The target is a Cro/C1-type HTH DNA-binding domain-containing protein from Negativicutes, possibly just one domain of it.

Target sequence: MHVEKTATWGGECMTNTVELEIAIIRAGLRKKQVAEALGITKEGLRLKMNNKTEFTASEIATLYKLLNLNFESQQKIFFTQSVE

Starting binder: QNEKIPFPNERENLAFQIVFIYFALGKGKGKITVGGITVPVSKINLEAFEKAQEEVMDEVSKSENPKLTKRELALLIADKIIEVILEALEQ

In silico complex, binder last:
């Protein structure tokens, strides 16, 4: 069992697109519904999910409640380091 | 009152390491290191992490100004997670 000891966040805090898509599917939602809940367009959501723009704190808080995320999922989706 | 956490740049790194270790090790076997202090993961209550994150999300939801960035959110969460870890060290 090997765990990477060194992880640097500086500017590398990216949204894990795959994990976010899984969370949306598990919540039974479509991307259109998610975009509506955030008050943005589907295109806006696509840009955020592809890390072209960032989710704001308010958007992340909305997604946390909307997708019924727990601690591990929230961290895995929004605060992941590219470690593997 | 204005206590500084001894490793401010490491707050983000610590929060990430905690999640990564927890995820990689399953039920929290192993150890984490906070500013040179090592804590067995088994002494850390995951429910306390959950509660800490919920408190931060509640604070963000009550904010008048949605200018908070993702990075600032992560720092708020990291602060709460560090508090949980430090309480675990106090036994």
């Amino acid at each position: 069992m090997h765990v990477e000891k060194t992880a640097t966040w500086g500017g590398e805090c990216m949204t894990n697109t795959v994990e976010l898509e899984i969370a949306i599917i598990r919540a039974g939602l479509r991307k259109k519904q998610v975009a509506e809940a955030l008050g943005i367009t589907k295109e806006g959501l696509r840009l955020k999910m592809n890390n072209k723009t960032e989710f704001t704190a308010s958007e992340i808080a909305t997604l946390y409640k909307l997708l019924n995320l727990n601690f591990e999922s929230q961290q895995k989706i929004f605060f992941t380091q590219s470690v593997e | 009152q204005n206590e500084k956490i001894p490793f401010p740049n490491e707050r983000e790194n610590l929060a990430f390491q905690i999640v990564f270790i927890y995820f990689a090790l399953g039920k929290g076997k192993g150890k984490i290191t906070v500013g040179g202090i090592t804590v067995p993961v088994s002494k850390i209550n995951l429910e306390a992490f959950e509660k800490a994150q919920e408190e931060v999300m509640d604070e963000v939801s009550k904010s008048e100004n949605p200018k908070l960035t993702k990075r600032e959110l992560a720092l708020l969460i990291a602060d709460k997670i560090i508090e949980v870890i430090l309480e675990a060290l106090e036994q």

Every structure and outcome here is a computer prediction, and none is a laboratory measurement.

Trial 1 makes the swap A15M, which is predicted to bind better than the starting design. Ala15, in the binder's first helix, has no lasting contact with the target, whereas methionine lies against the target's Trp9. A long, flexible, nonpolar side chain suits an aromatic ring, and the extra reach probably explains the gain. The binder's Ile18 also settles against the target's Phe71 and Gln75, though some packing elsewhere loosens. This becomes the running best.

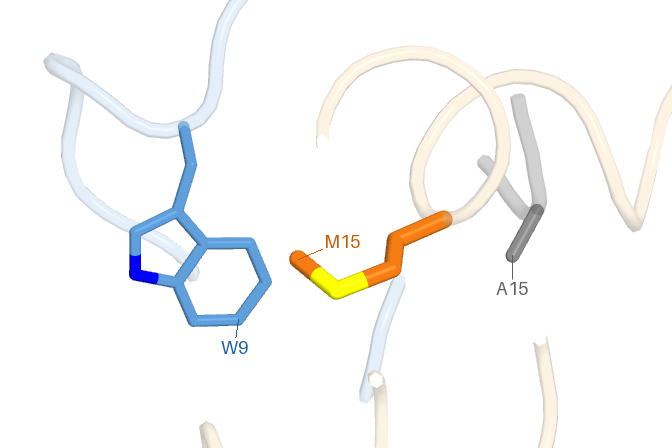
A15M beside the target's Trp9, with the old side chain in gray, the new one in orange and target residues in blue. These views use one predicted model apiece and draw its polar contacts as dashes; the discussion ignores those that don't recur across predictions.

Trial 2 pairs V60W with A74Y and scores far below the running best. Val60, in the second helix, sits against the target's Ala57 and Ala61, while Ala74, in the third, touches its Trp9 and Phe79. With both enlarged, the binder has no reliable placement. Crowding by the big rings is plausible, but either swap could be responsible.

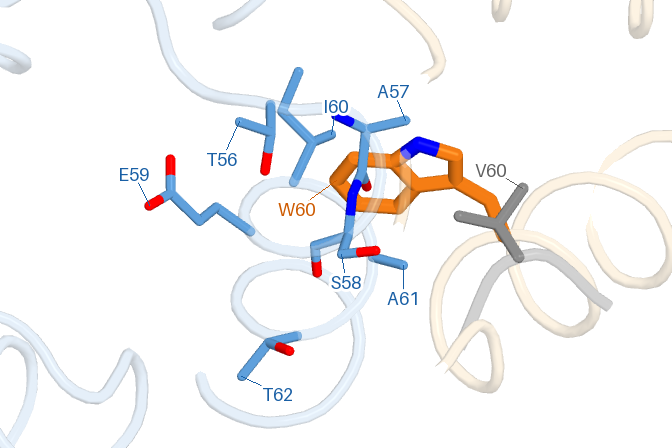
V60W laid onto the earlier pose, near the target's Ala57, Ser58, Ile60 and Ala61.

In trial 3, Y22W and L73I bring a large predicted loss. Tyr22, in the first helix, rests on the target's Phe71 and Glu72. Leu73, in the third, meets its nonpolar Ala57, Ile60 and Phe79. Tryptophan adds bulk and isoleucine branches closer to the backbone, so either might spoil a close fit, but the variant's position is too uncertain to show how.

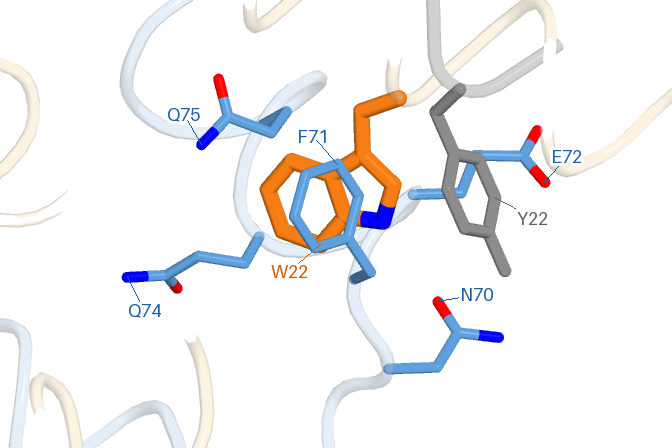
Y22W superimposed on the earlier pose, beside the target's Phe71, Glu72 and Gln75.

Trial 4 tries F49E with N65R, a pair expected to hurt badly. Phe49, in the second helix, packs against the target's Phe71, while the binder's loop residue Asn65 lies at the target's Ser58. The variant finds no convincing binding arrangement. Replacing an aromatic partner with a negative charge is a likely cause, although the loop swap may contribute.

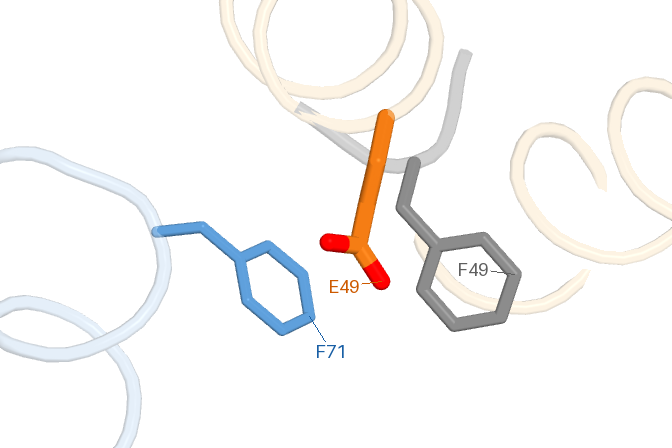
F49E and the target's Phe71.

Trial 5 combines F16H with L73I and is predicted to bind worse. Phe16, in the first helix, touches the target's Ala7, Trp9 and Gln81, of which the smaller, more polar histidine keeps only Trp9. Ile73 holds on to the target's Ala57 and Phe79 but misses Ile60, and the backbone hydrogen bond from the binder's Leu68 to the target's Ala57 disappears. Both sites lose packing, so neither can be singled out. Still, a pose survives here, which suggests that L73I alone does not account for the collapse in trial 3.

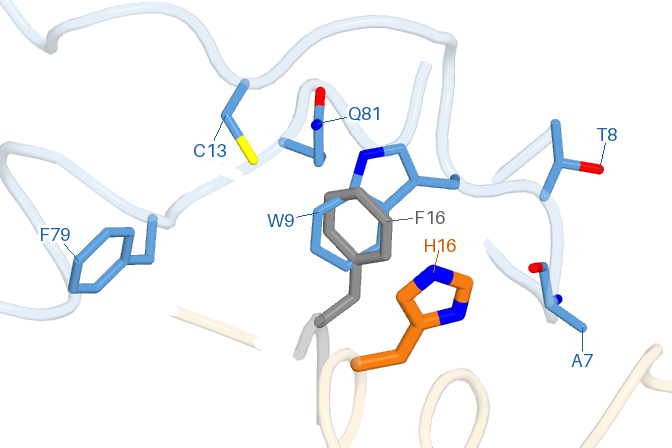
F16H near the target's Ala7, Trp9 and Gln81.

F20L and A24S, in trial 6, score below the running best. Neither of these first-helix positions keeps up a contact with the target, before or after. Elsewhere, the binder's Ile18 leaves the target's Phe71 and Gln75, and its Met57 trades the target's Ile60 for Gln74. The swaps may disturb how the helix sits, but direct contacts do not explain the loss.

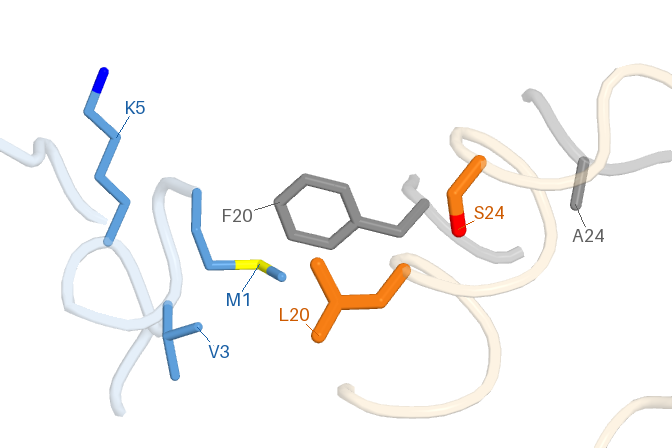
F20L and A24S, with the target's Met1, Val3 and Lys5.

Trial 7 introduces F16T and Y22L, and the result is a predicted loss. Threonine gives up the packing of Phe16 on the target's Ala7 and Trp9 and only grazes Gln81. Leucine keeps the target partners of Tyr22, Phe71 and Glu72, and adds Gln75. The binder also shifts on the target. Lost aromatic surface could be the cost, at either position. The running best still carries only A15M.

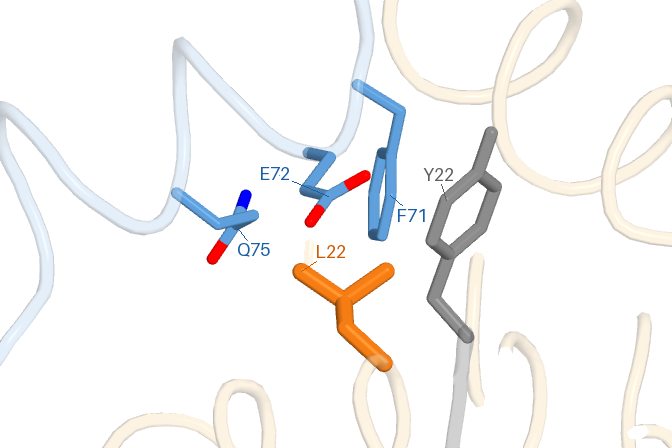
Y22L beside the target's Phe71, Glu72 and Gln75.

Trial 8 brings in S61D and E64K, which are expected to help. Ser61, in the second helix, hardly reaches the target's Ala61 and Lys65. Aspartate packs against that lysine and forms a salt bridge with it, while the binder's Asp58 loses its own bridge to the same residue. Loop position 64 only brushes the target's Ser58, as either glutamate or lysine. The new charge pair is the more visible explanation, though it is not tested alone. Both swaps join the running best.

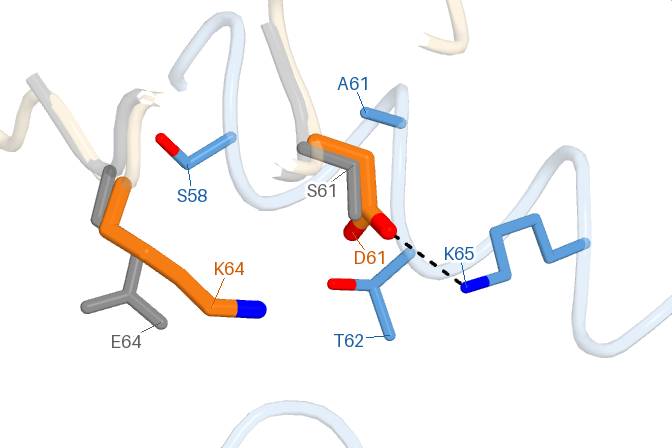
S61D and E64K near the target's Ser58, Ala61, Thr62 and Lys65.

With P66L and T69A, trial 9 is predicted to bind far worse. Both lie in the loop between the second and third helices. Pro66 skims the target's Ser58 and leucine loses even that, while position 69 stays at the fringe of its Ala57. The binder's Asn65 also loses a backbone hydrogen bond to Ser58, and a restored bridge from its Asp58 to the target's Lys65 does not compensate. Proline restrains a backbone and threonine can cap a helix, so these residues may matter for holding the loop in shape.

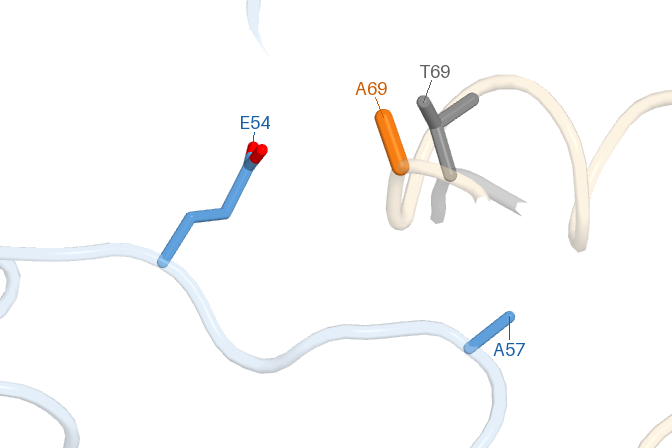
T69A near the target's Glu54 and Ala57.

Trial 10 makes Q53N and K70R, for a predicted gain. In the second helix, the shorter asparagine stays against the target's Phe71 but moves its hydrogen bond from Gln75 to Gln74. In the third, arginine keeps the lysine's hydrogen bonds to the target's Thr15 and the backbone of Phe78, along with its packing on Ile60 and Phe79. It lets go of Cys13 but turns a simple contact with Glu54 into a salt bridge. Arginine's broad, charged tip seems well suited to serving several partners at once, though Asn53 may share the credit. Both are carried forward.

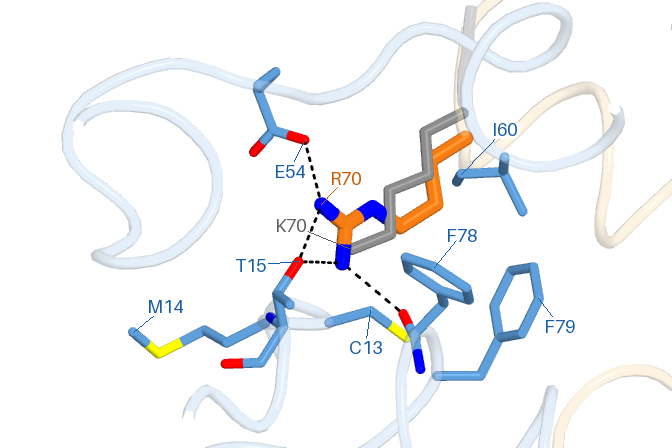
K70R among the target's Thr15, Glu54, Ile60, Phe78 and Phe79.

Next, trial 11 adds G26K and A74R, and scores above the running best. Gly26, in the first helix, has no side chain to offer, while lysine forms a salt bridge with the target's Glu72. Arg74 gives up the alanine's contact with the target's Trp9, keeps Phe79, packs on Cys13 and hydrogen-bonds to Gln81. The binder's Glu54 also gains a hydrogen bond to the target's Tyr64. Both swaps plausibly help by reaching polar partners, and both are kept. Position 74 evidently has room for a long, flexible side chain, so size alone would not explain any trouble with tyrosine in trial 2.

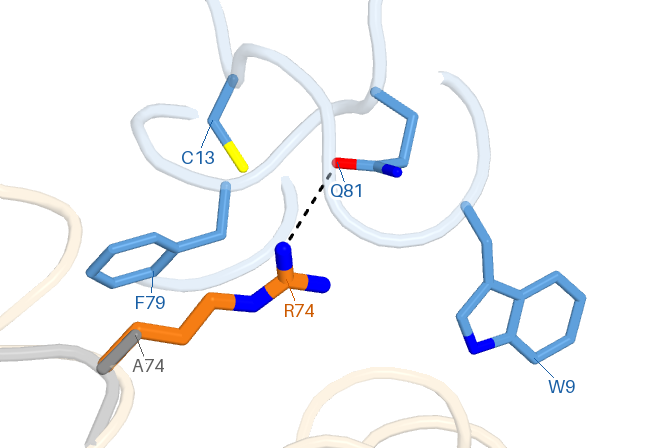
A74R with the target's Trp9, Cys13, Phe79 and Gln81.

Trial 12 tests F16R alone, and predicted binding is about the same. By now Phe16 makes only glancing contact with the target's Gln81, and arginine does likewise. The ring seems dispensable in this design, whatever it contributed when it lay against the target's Trp9. The swap is not adopted.

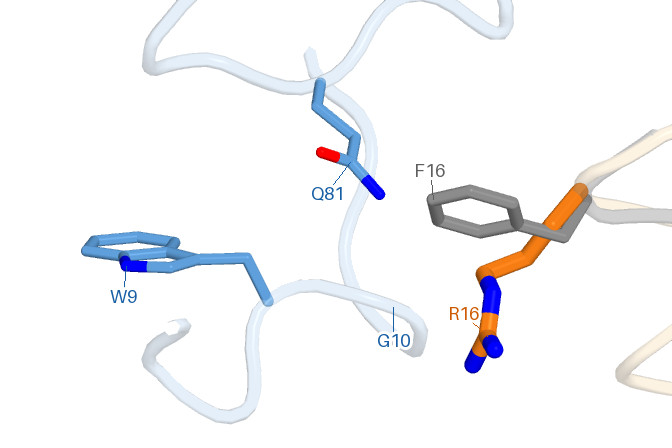
F16R near the target's Trp9, Gly10 and Gln81.

In trial 13, V19F and K26S are expected to hurt. Val19, in the first helix, touches the target's Gln75, and phenylalanine extends that contact to Glu72. Serine, however, loses the salt bridge that Lys26 makes with Glu72, and the hydrogen bond from the binder's Glu54 to the target's Tyr64 goes too. The result fits a useful role for Lys26, although the larger ring could carry a cost of its own.

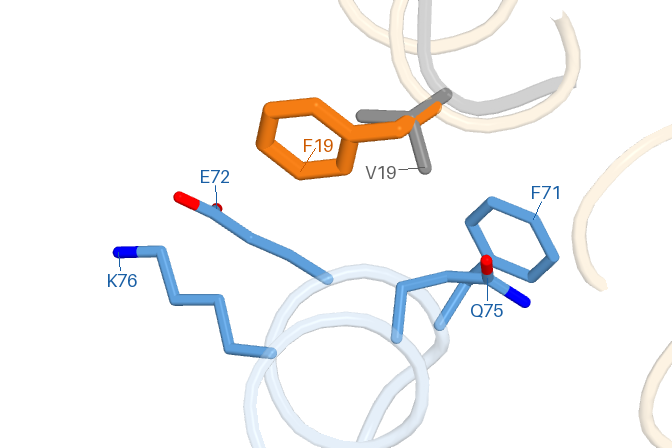
V19F beside the target's Phe71, Glu72, Gln75 and Lys76.

Trial 14 couples R70E with L73F and scores far below the running best. Arg70 bridges to the target's Glu54 and hydrogen-bonds to its Thr15 and the backbones of Met14 and Phe78. Glutamate would face that acid with a like charge and could not donate those bonds. Phenylalanine, meanwhile, may crowd the space Leu73 fills against the target's Ala57, Ile60 and Phe79. No dependable pose emerges, so both explanations are inferences.

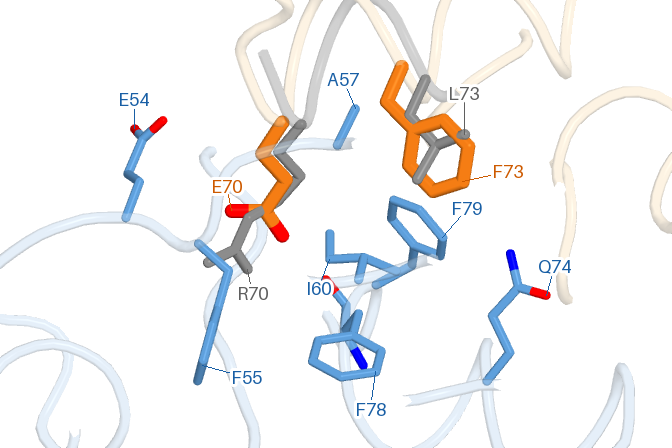
R70E and L73F with the target's Glu54, Ala57, Ile60, Phe78 and Phe79.

A24D and K31S, in trial 15, are predicted to bind worse. Position 24 in the first helix and position 31 in the first strand have no persistent target contact in either form. Even so, the binder's Glu54, Met57 and Asp61 lose contacts with the target's Tyr64, Ile60 and Ala61, respectively, while its Glu50 regains Phe71. The effect appears indirect, and its cause is unclear.

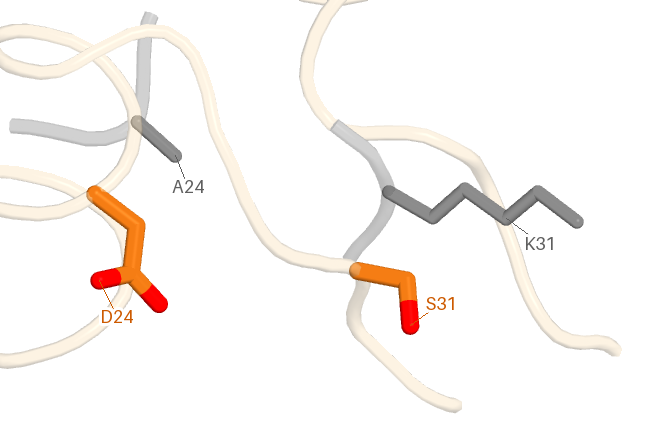
A24D and K31S, with no target residue close enough to be drawn.

Trial 16 makes N9E and I18L, both in the first helix, and scores level with the running best. Position 9 stays clear of the target as either residue. Ile18 packs against the target's Phe71, whereas leucine only skirts Phe71 and Gln75. The looser contact has no evident cost in this pairing, and neither swap is kept.

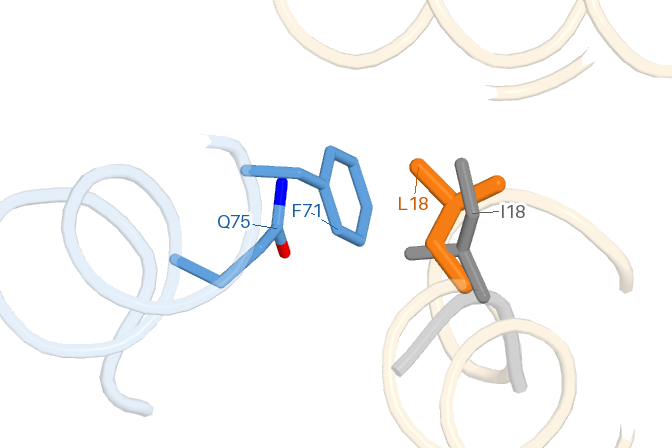
I18L near the target's Phe71 and Gln75.

The overall best is the design from trial 11, carrying A15M, G26K, Q53N, S61D, E64K, K70R and A74R. It is predicted to bind far better than the start, with a confidently modelled interface.

Final binder: QNEKIPFPNERENLMFQIVFIYFALKKGKGKITVGGITVPVSKINLEAFEKANEEVMDEVDKSKNPKLTRRELRLLIADKIIEVILEALEQ

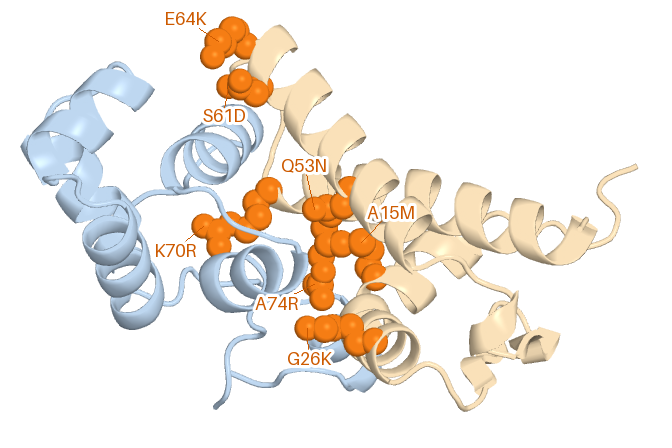
The whole final complex, with the target in pale blue, the binder in pale orange and the changed side chains as orange spheres.

The predictions favor a binder that covers two nonpolar areas of this target. Around the target's Phe71, that means aromatic side chains at binder positions 22 and 49, with aliphatic support at 18. Across its Ala57, Ile60, Ala61 and Phe79, it means moderately sized nonpolar residues: the binder's Met57, Val60, Leu68, Leu73 and Ile77. Methionine at 15 is an early predicted gain, though its contact with the target's Trp9 does not persist in the final model.

Around that packing, the predictions favor matched charges and hydrogen bonds. The binder's Arg70 pairs with the target's Glu54, its Lys26 with Glu72, and its Asp58 and Asp61 with Lys65. Its Asn53 bonds to the target's Tyr64 and Gln74, and its Arg74 to Gln81.

The changes to avoid come from paired swaps, so each is a suspect only: bulkier rings at binder positions 22, 60 and 73, tyrosine at 74, acids at 49 and 70, and disturbance of Pro66 and Thr69 in the loop. Even positions with no target contact deserve care, since both variants that replace the binder's Ala24 are predicted to bind worse.